Nanobody variants against ribosome-binding factor A

The target was ribosome-binding factor A from Enterobacterales.

Target sequence: MVDYLYRQLKIANELKRQISNILQQNISDPRINKFITVTDLLILKDLSFAKIFIMLPYKEEISNNLKETIHYLNNTTGYIRYILKKRILLHNIPKLIFYPDFSLERGRYISNIIKNILKKNM

Starting nanobody, numbered sequentially rather than by an antibody scheme: DVQLVESGGGLVQAGGSLRLSCAASGFTFELDYMYWGRQAPGKGREWVSGINATGSSTAYASSVKGRFTISRDNAKNTLYLQMNNLKPEDTALYYCAKLEVIPGELEWYWGQGTQVTVSS

Co-folded model of the target and the binder:
Amino acid sequence: MVDYLYRQLKIANELKRQISNILQQNISDPRINKFITVTDLLILKDLSFAKIFIMLPYKEEISNNLKETIHYLNNTTGYIRYILKKRILLHNIPKLIFYPDFSLERGRYISNIIKNILKKNM
Amino acid sequence: DVQLVESGGGLVQAGGSLRLSCAASGFTFELDYMYWGRQAPGKGREWVSGINATGSSTAYASSVKGRFTISRDNAKNTLYLQMNNLKPEDTALYYCAKLEVIPGELEWYWGQGTQVTVSS
């Protein structure tokens, strides 16, 4: 149990580091903001799946840019996993899903996004 | 299927305290960021607080910072909101929420909400 938690943390930290580098160095799409920050990476115990949380600079960023960025990243996960397979000696590279990070100090900005995007899911 | 069920609301005098709970099912709770929102009468929905998956990082709207505390118990699949020093302007229907990312879209899931009413 404890060894699994330590191993998962090491794997998550290494994946986070490598994915951050890939987003900075290997993604050249002009619609992707170069200042994407990977704030967290969470991985299932069986290593089948990882959630990657990101944020954009709040200064210039509007909900449209964030949503578009998430869509592009989630359409490029195959390419990202391809690069990861060359860099990391894991038996299986987890499937990747990118999420916006709404847990940070951006309450008013986040409230506007929530109000405008998802009023139908109630 | 995702289910979020809030409880713990009620009528309380100004300056009082309440603890809200959100029971979660239908997803891997310990891998999701969770949020509290509220909707006051005649107003739009407002973000109140957020918490990362482990509970190690939290954030609050300026109107509640220092008075409200978000927490989670991943063993019980439960999200909490401790509300202290309540004010009449805190009167609202309180919802817990999670974000789901599916191909091509972002979907928010909200509970039915629990009513908090703060009297003067």
């Amino acid at each position: 149990m404890v060894d699994y938690l330590y191993r998962q943390l090491k794997i998550a930290n290494e994946l986070k580091r490598q994915i951050s580098n890939i987003l900075q160095q290997n993604i050249s799409d002009p619609r992707i903001n170069k200042f994407i920050t990977v704030t967290d990476l969470l991985i299932l115990k069986d290593l089948s799946f990882a959630k990657i949380f990101i944020m954009l600079p709040y200064k210039e960023e509007i909900s449209n840019n964030l949503k578009e960025t998430i869509h592009y990243l989630n359409n490029t996960t195959g390419y990202i996993r391809y690069i990861l397979k060359k860099r990391i000696l894991l038996h299986n590279i987890p499937k990747l899903i990118f999420y916006p990070d709404f847990s940070l100090e951006r309450g008013r900005y986040i409230s506007n996004i929530i109000k405008n995007i998802l009023k139908k899911n109630m | 299927d995702v289910q979020l069920v809030e409880s713990g609301g009620g009528l309380v005098q100004a300056g009082g305290s309440l603890r809200l709970s959100c029971a979660a099912s239908g997803f891997t709770f310990e891998l999701d960021y969770m949020y509290w929102g509220r909707q006051a009468p005649g107003k739009g929905r407002e973000w109140v607080s957020g918490i990362n998956a482990t509970g190690s990082s939290t954030a609050y709207a300026s109107s509640v910072k220092g008075r409200f505390t978000i927490s989670r118990d991943n063993a019980k699949n439960t999200l909490y909101l401790q509300m202290n020093n309540l004010k009449p302007e805190d009167t609202a229907l309180y919802y817990c929420a999670k974000l789901e990312v599916i191909p091509g879209e972002l979907e928010w899931y909200w509970g039915q909400g629990t009513q908090v009413t703060v009297s003067s």

Nothing here was measured; every structure and outcome is a prediction.

The first mutant carried I51L in CDR2, where the isoleucine had no stable contact with the target. It scored about level with the starting design, which remained the current lead. The leucine only grazed target S103, so the swap probably added too little surface to matter.

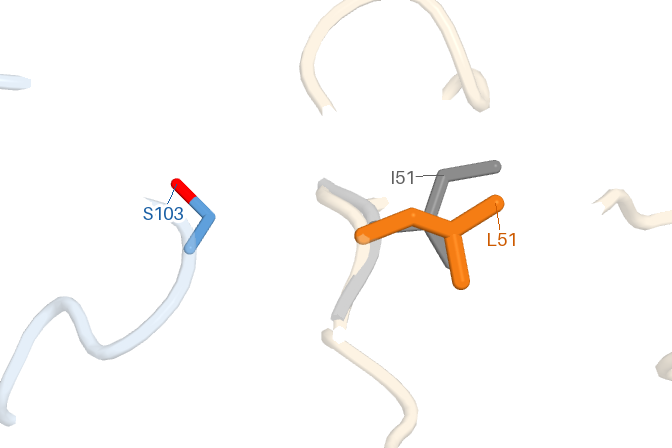
I51L beside target S103, with the old side chain in gray, the new one in orange and the target in blue. Throughout, dashed lines are the polar contacts of just the one model drawn; the description keeps to bonds found in a majority of the models.

E105D+L106F changed two neighbours in CDR3. Binder E105 had no steady partner, while L106 rested against target P100. Predicted binding was stronger, and this mutant became the current lead. D105 formed a salt bridge with target K67, and F106 lay against target K67, I70, P100 and F102. Elsewhere, binder E100 gained contact with target Y99, while contacts of binder W47 with target I114 and binder V101 with target I97 lapsed. The larger ring may have filled a hydrophobic patch and the shorter acid may have suited the lysine, but neither swap was tested alone.

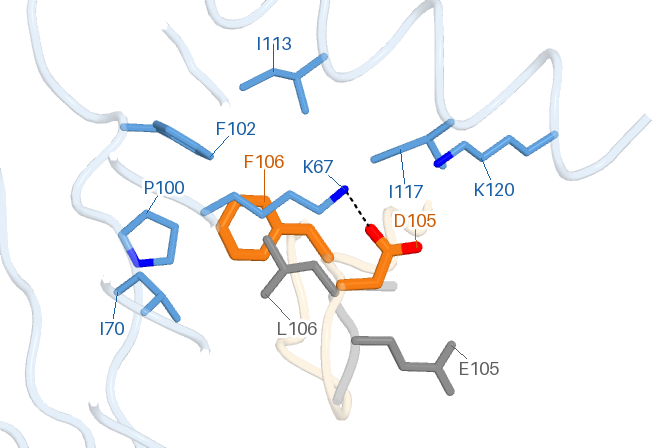
E105D+L106F with target residues including K67, I70, P100 and F102.

V101L lengthened a CDR3 valine that lay against target Y99. The mutant scored below the current lead. It gave no reliable binding pose, so contacts could not explain the result, though a compact, beta-branched side chain may fit better against this target strand.

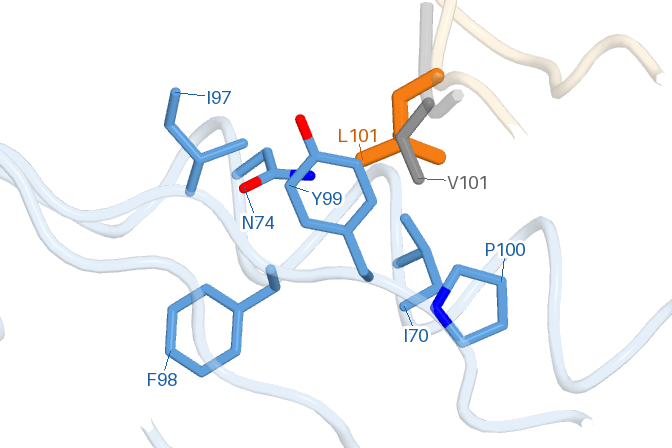
V101L near target I97, F98, Y99 and P100.

In CDR1, Y35S replaced a tyrosine that leaned on target F102. Predicted affinity decreased. The serine made no lasting contact, and the binder framework also lost ground: R45 left target L118, and W47 lost its packing and backbone hydrogen bond with target S111. The aromatic ring probably both covered F102 and helped seat the framework against the nearby target helix.

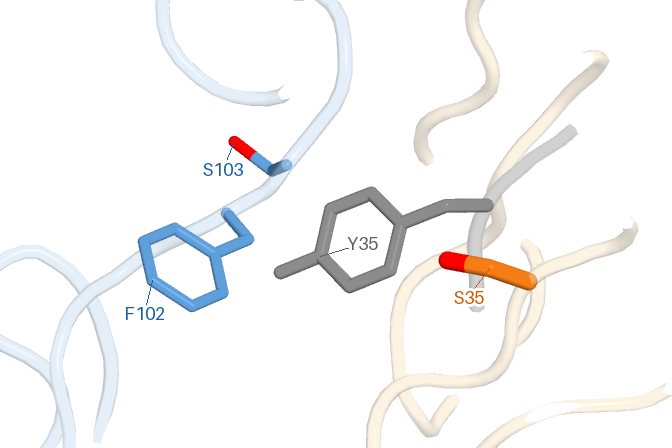
Y35S with target F102 and S103.

Y33D+D105P altered two loops. In CDR1, Y33 had hydrogen-bonded to target D40 and touched target F53, D101 and S103; in CDR3, D105 had paired with target K67. This mutant underperformed the current lead in silico by a wide margin, and no dependable pose emerged. A short acid near target D40 and D101 could have been repelled, while proline would remove the salt bridge and constrain the loop. Their shares of the loss could not be separated.

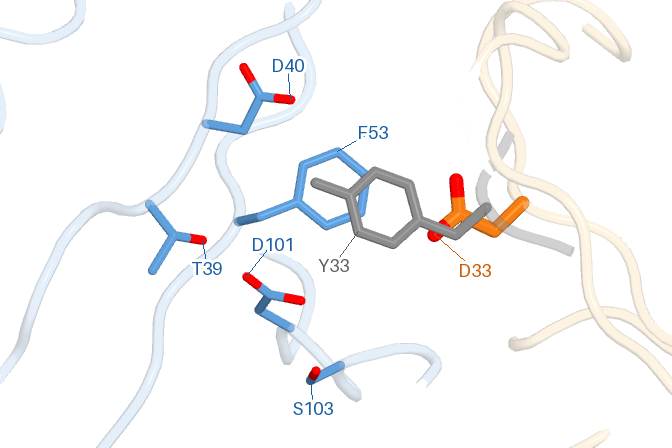
Y33D among target D40, F53, D101 and S103.

Y33E alone replaced the same tyrosine, with its hydrogen bond to target D40 and its packing on F53. Predicted binding was essentially unchanged, and the swap was not kept. The glutamate still touched target F53 and D101 and made a hydrogen bond to the backbone of target F102. That bond may have offset the nearby like charge of D101 and the loss of other contacts with target K51, L42 and Y99. The position evidently did not require an aromatic ring.

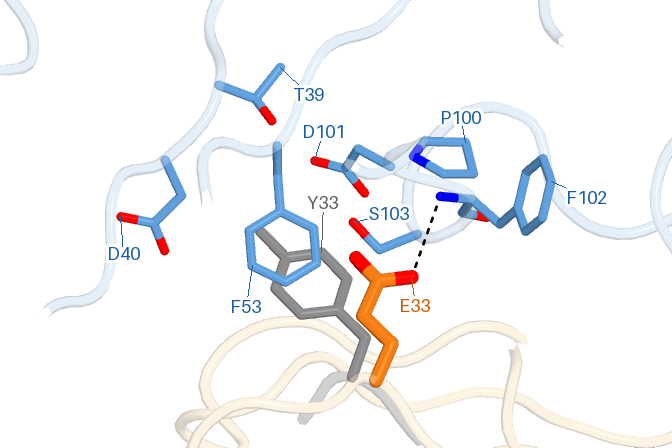
Y33E with target D40, F53, D101 and F102.

L99E put an acid in place of a CDR3 leucine that sat against target P100 and F102. Predicted affinity decreased sharply. The complex could not be modelled with confidence, but a likely cause was the cost of placing a charge on a nonpolar surface that leucine had covered well.

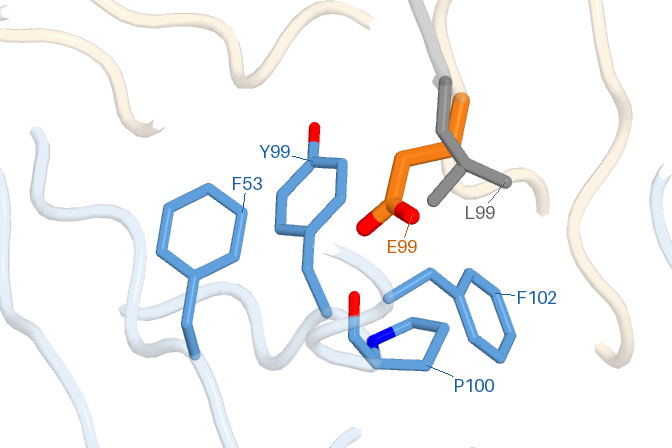
L99E near target F53, Y99, P100 and F102.

A59T enlarged a CDR2 alanine in contact with target L104. The mutant scored on a par with the current lead and was set aside. Threonine reached target S103 as well as L104, but binder L31 lost its backbone hydrogen bond to target K51 and binder R45 lost touch with target L118. The gain and losses may have cancelled.

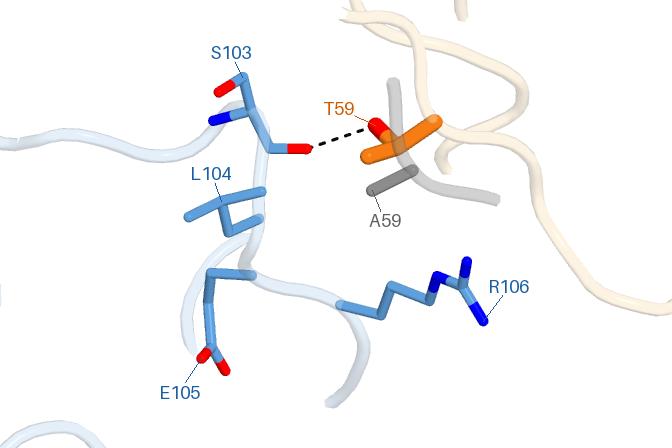
A59T beside target S103, L104, E105 and R106.

Next came Y33R+W108F. Binder Y33 had bonded to target D40 and lain against F53, while W108 in CDR3 had contacted target F102, I114 and I117. Predicted binding was weaker. R33 kept the F53 contact and formed a salt bridge with target D101, but did not bond to D40. F108 touched target I113 and I114. Although binder F106 gained target L66, binder L31 lost its bond to target K51 and binder E100 came away from target Y99. The new ion pair apparently did not repay these losses, though this mutant alone could not show which swap was responsible.

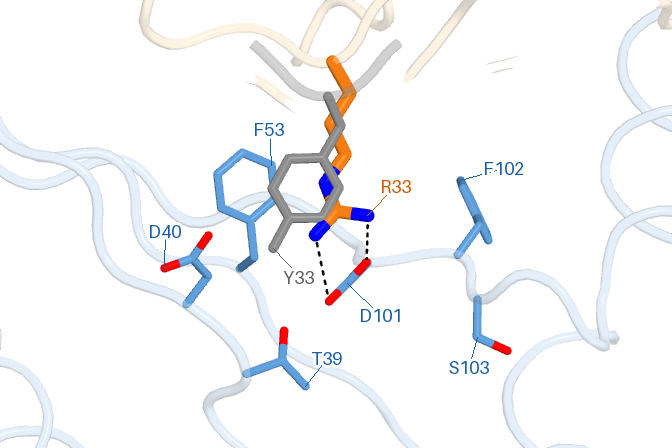
Y33R with target D40, F53, D101 and F102.

V101K+G104E introduced two charges into CDR3. The valine had touched target Y99, and the glycine had made a backbone hydrogen bond to target H71. The pair scored below the current lead. K101 lay against target I97 instead, and E104 touched H71 without the hydrogen bond. Binder E100 lost its hold on target Y99, while binder F106 traded target K67 for Y99. The longer side chains seemed to rearrange the loop without finding charged partners, and either could have caused the decline.

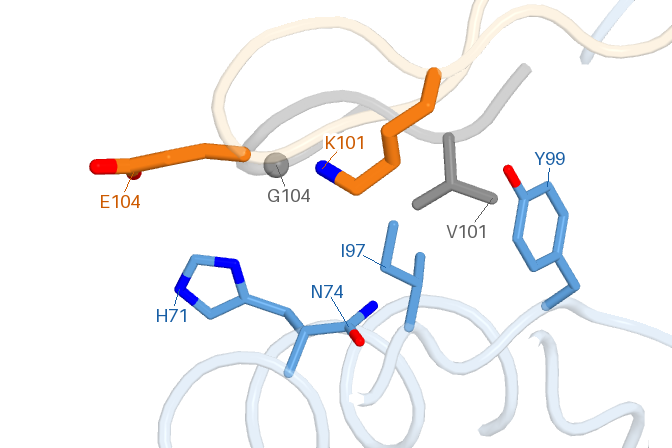
V101K+G104E near target H71, N74, I97 and Y99, with the old binder laid onto the new pose.

P103D replaced a CDR3 proline that only brushed target H71. The mutant outperformed the current lead in silico and took its place, with E105D+L106F retained. D103 made a backbone hydrogen bond to H71, as binder G104 lost its own. Binder W47 regained target I114, and binder S57 bonded to the backbone of target S103. Against that, binder D105 lost its salt bridge to target K67 and binder F106 lost target F102. Removing the proline frees a backbone NH and loosens the chain, which may have let the loop settle better; nothing in the contacts pointed to the charge itself.

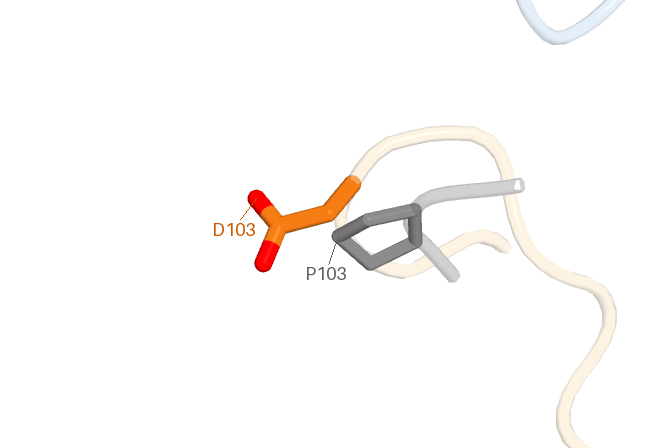
P103D, with no target residue close enough to be drawn.

Y33R+D103N exchanged the tyrosine that contacted target D40, F53, D101 and S103, along with the aspartate whose backbone bonded to target H71. Predicted affinity decreased. The pose shifted, with R33 again touching F53 and pairing with D101, while N103 hardly reached H71. Some packing was gained elsewhere, but binder Y35 left target F102, and hydrogen bonds from binder L31 and S57 were lost. Both mutants containing R33 had now fallen short, which suggested that arginine fitted poorly, although it was never tested alone.

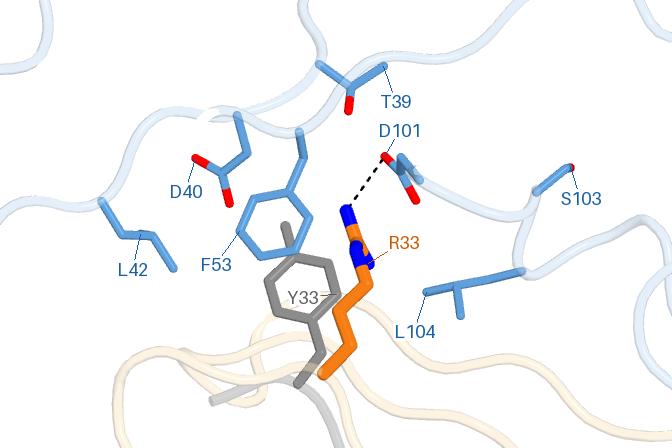
Y33R among target D40, L42, F53, D101 and S103.

W108F was then made by itself, at the tryptophan lying against target F102, I114 and I117. Predicted affinity increased, and the swap joined E105D+L106F and P103D in the current lead. Phenylalanine kept the same partners. Elsewhere in CDR3, L99 gained target Y99, V101 regained target I97 and G104 made a backbone hydrogen bond to target N74, while binder E100 lost Y99 and binder W47 lost its packing on target S111. The smaller ring probably let the loop sit more snugly. This cast further suspicion on arginine in Y33R+W108F, though that mutant had lacked P103D.

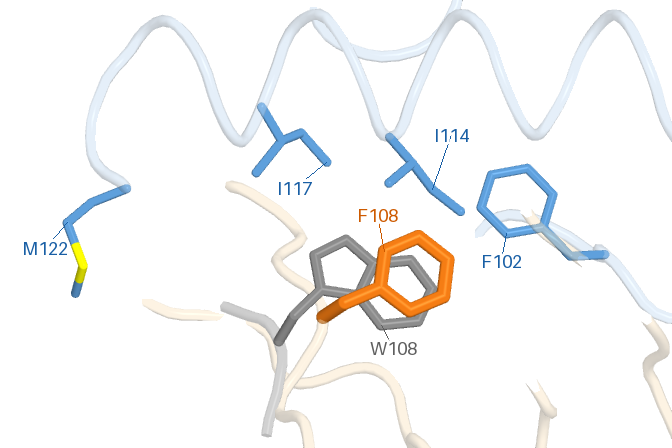
W108F with target F102, I114, I117 and M122.

T58V removed the hydroxyl from a CDR2 threonine that skimmed target S103 and E105. Predicted binding stayed about the same, and the current lead was retained. Valine made only glancing contact with S103, suggesting that the hydroxyl had contributed little.

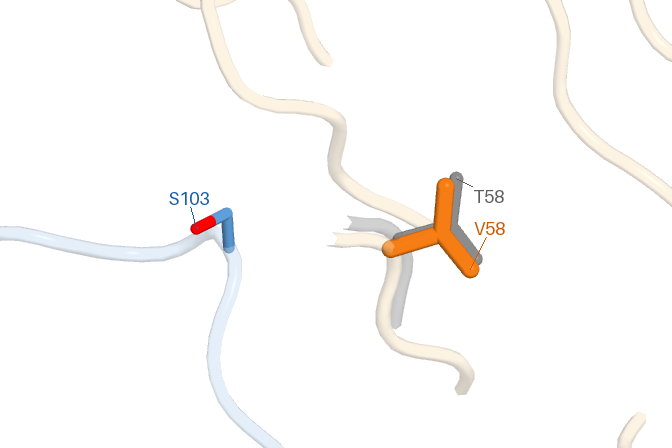
T58V beside target S103.

I51L was tried again on the current lead, where the isoleucine now just reached target S103. The mutant scored neither clearly above nor below it and was not carried forward. Leucine made the same marginal contact, as expected for a position at the edge of the interface.

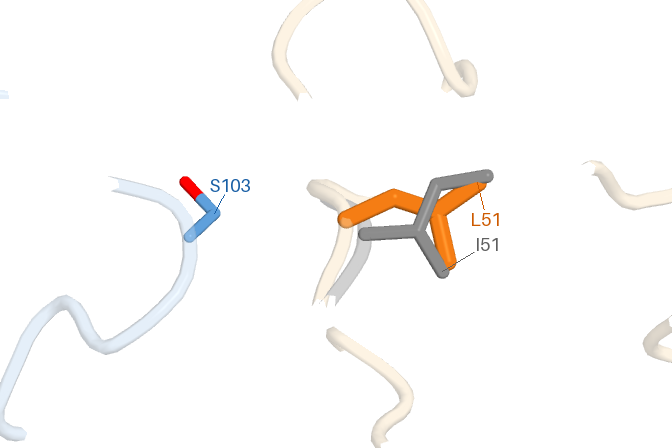
I51L in the later background, beside target S103.

N52L replaced a CDR2 asparagine that also had only faint contact with target S103. The mutant underperformed in silico. Leucine touched S103 just as lightly, but binder S57 lost its hydrogen bonds to that serine and its backbone, and binder A59 lost contact with it too. The asparagine may have held CDR2 in the shape that those neighbours needed.

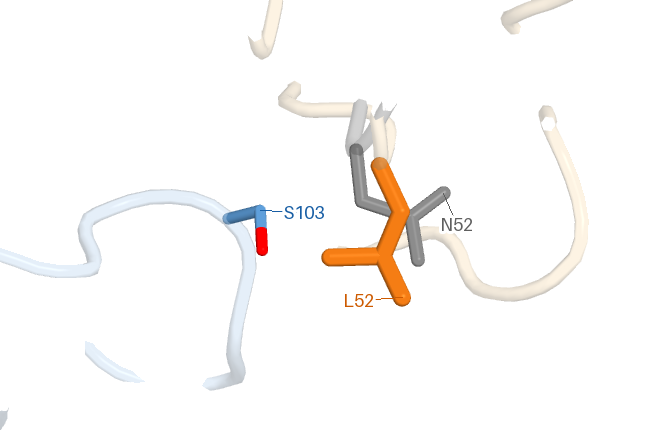
N52L beside target S103.

The best design overall was P103D+E105D+L106F+W108F, with all its swaps in CDR3. It scored far above the starting design, and its interface was predicted with confidence.

Final sequence: DVQLVESGGGLVQAGGSLRLSCAASGFTFELDYMYWGRQAPGKGREWVSGINATGSSTAYASSVKGRFTISRDNAKNTLYLQMNNLKPEDTALYYCAKLEVIDGDFEFYWGQGTQVTVSS

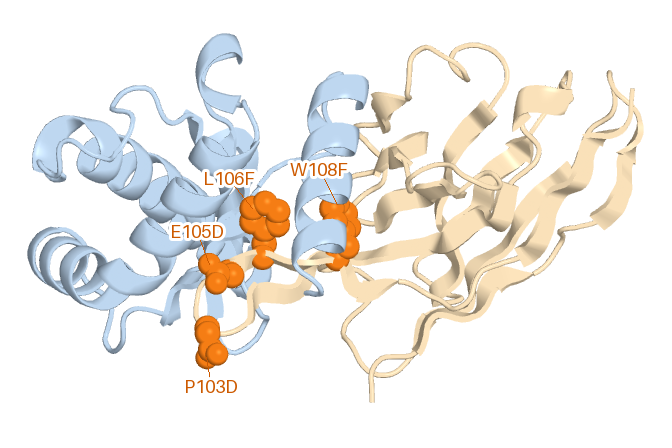
The whole final complex, with the target in pale blue, the binder in pale orange and the side chains of P103D+E105D+L106F+W108F as orange spheres.

The predictions favored a binder that covered the target's nonpolar surface from Y99, P100 and F102 to the helix bearing I113, I114 and I117. On the binder, that meant leucine at 99, a compact valine at 101, tyrosine at 35 and phenylalanine at 106 and 108, with framework R45 and W47 along the helix. F106 arrived together with D105, which finally hydrogen-bonded to target H71, so their credit was shared. Aspartate was preferred to proline at 103. Polar contacts surrounded this core: binder D32 and K65 formed salt bridges with target K51 and E105, respectively, binder Y33 bonded to target D40, and binder S57 bonded to target S103, apparently supported by N52.

Glutamate at binder position 33 and conservative swaps at 51, 58 and 59 made little difference. The predictions argued against an acid at 99 most strongly among single swaps, and also against serine at 35 and leucine at 52 or 101. Arginine or aspartate at 33, lysine at 101, asparagine at 103, glutamate at 104 and proline at 105 appeared only in losing pairs, so the case for avoiding each was less certain.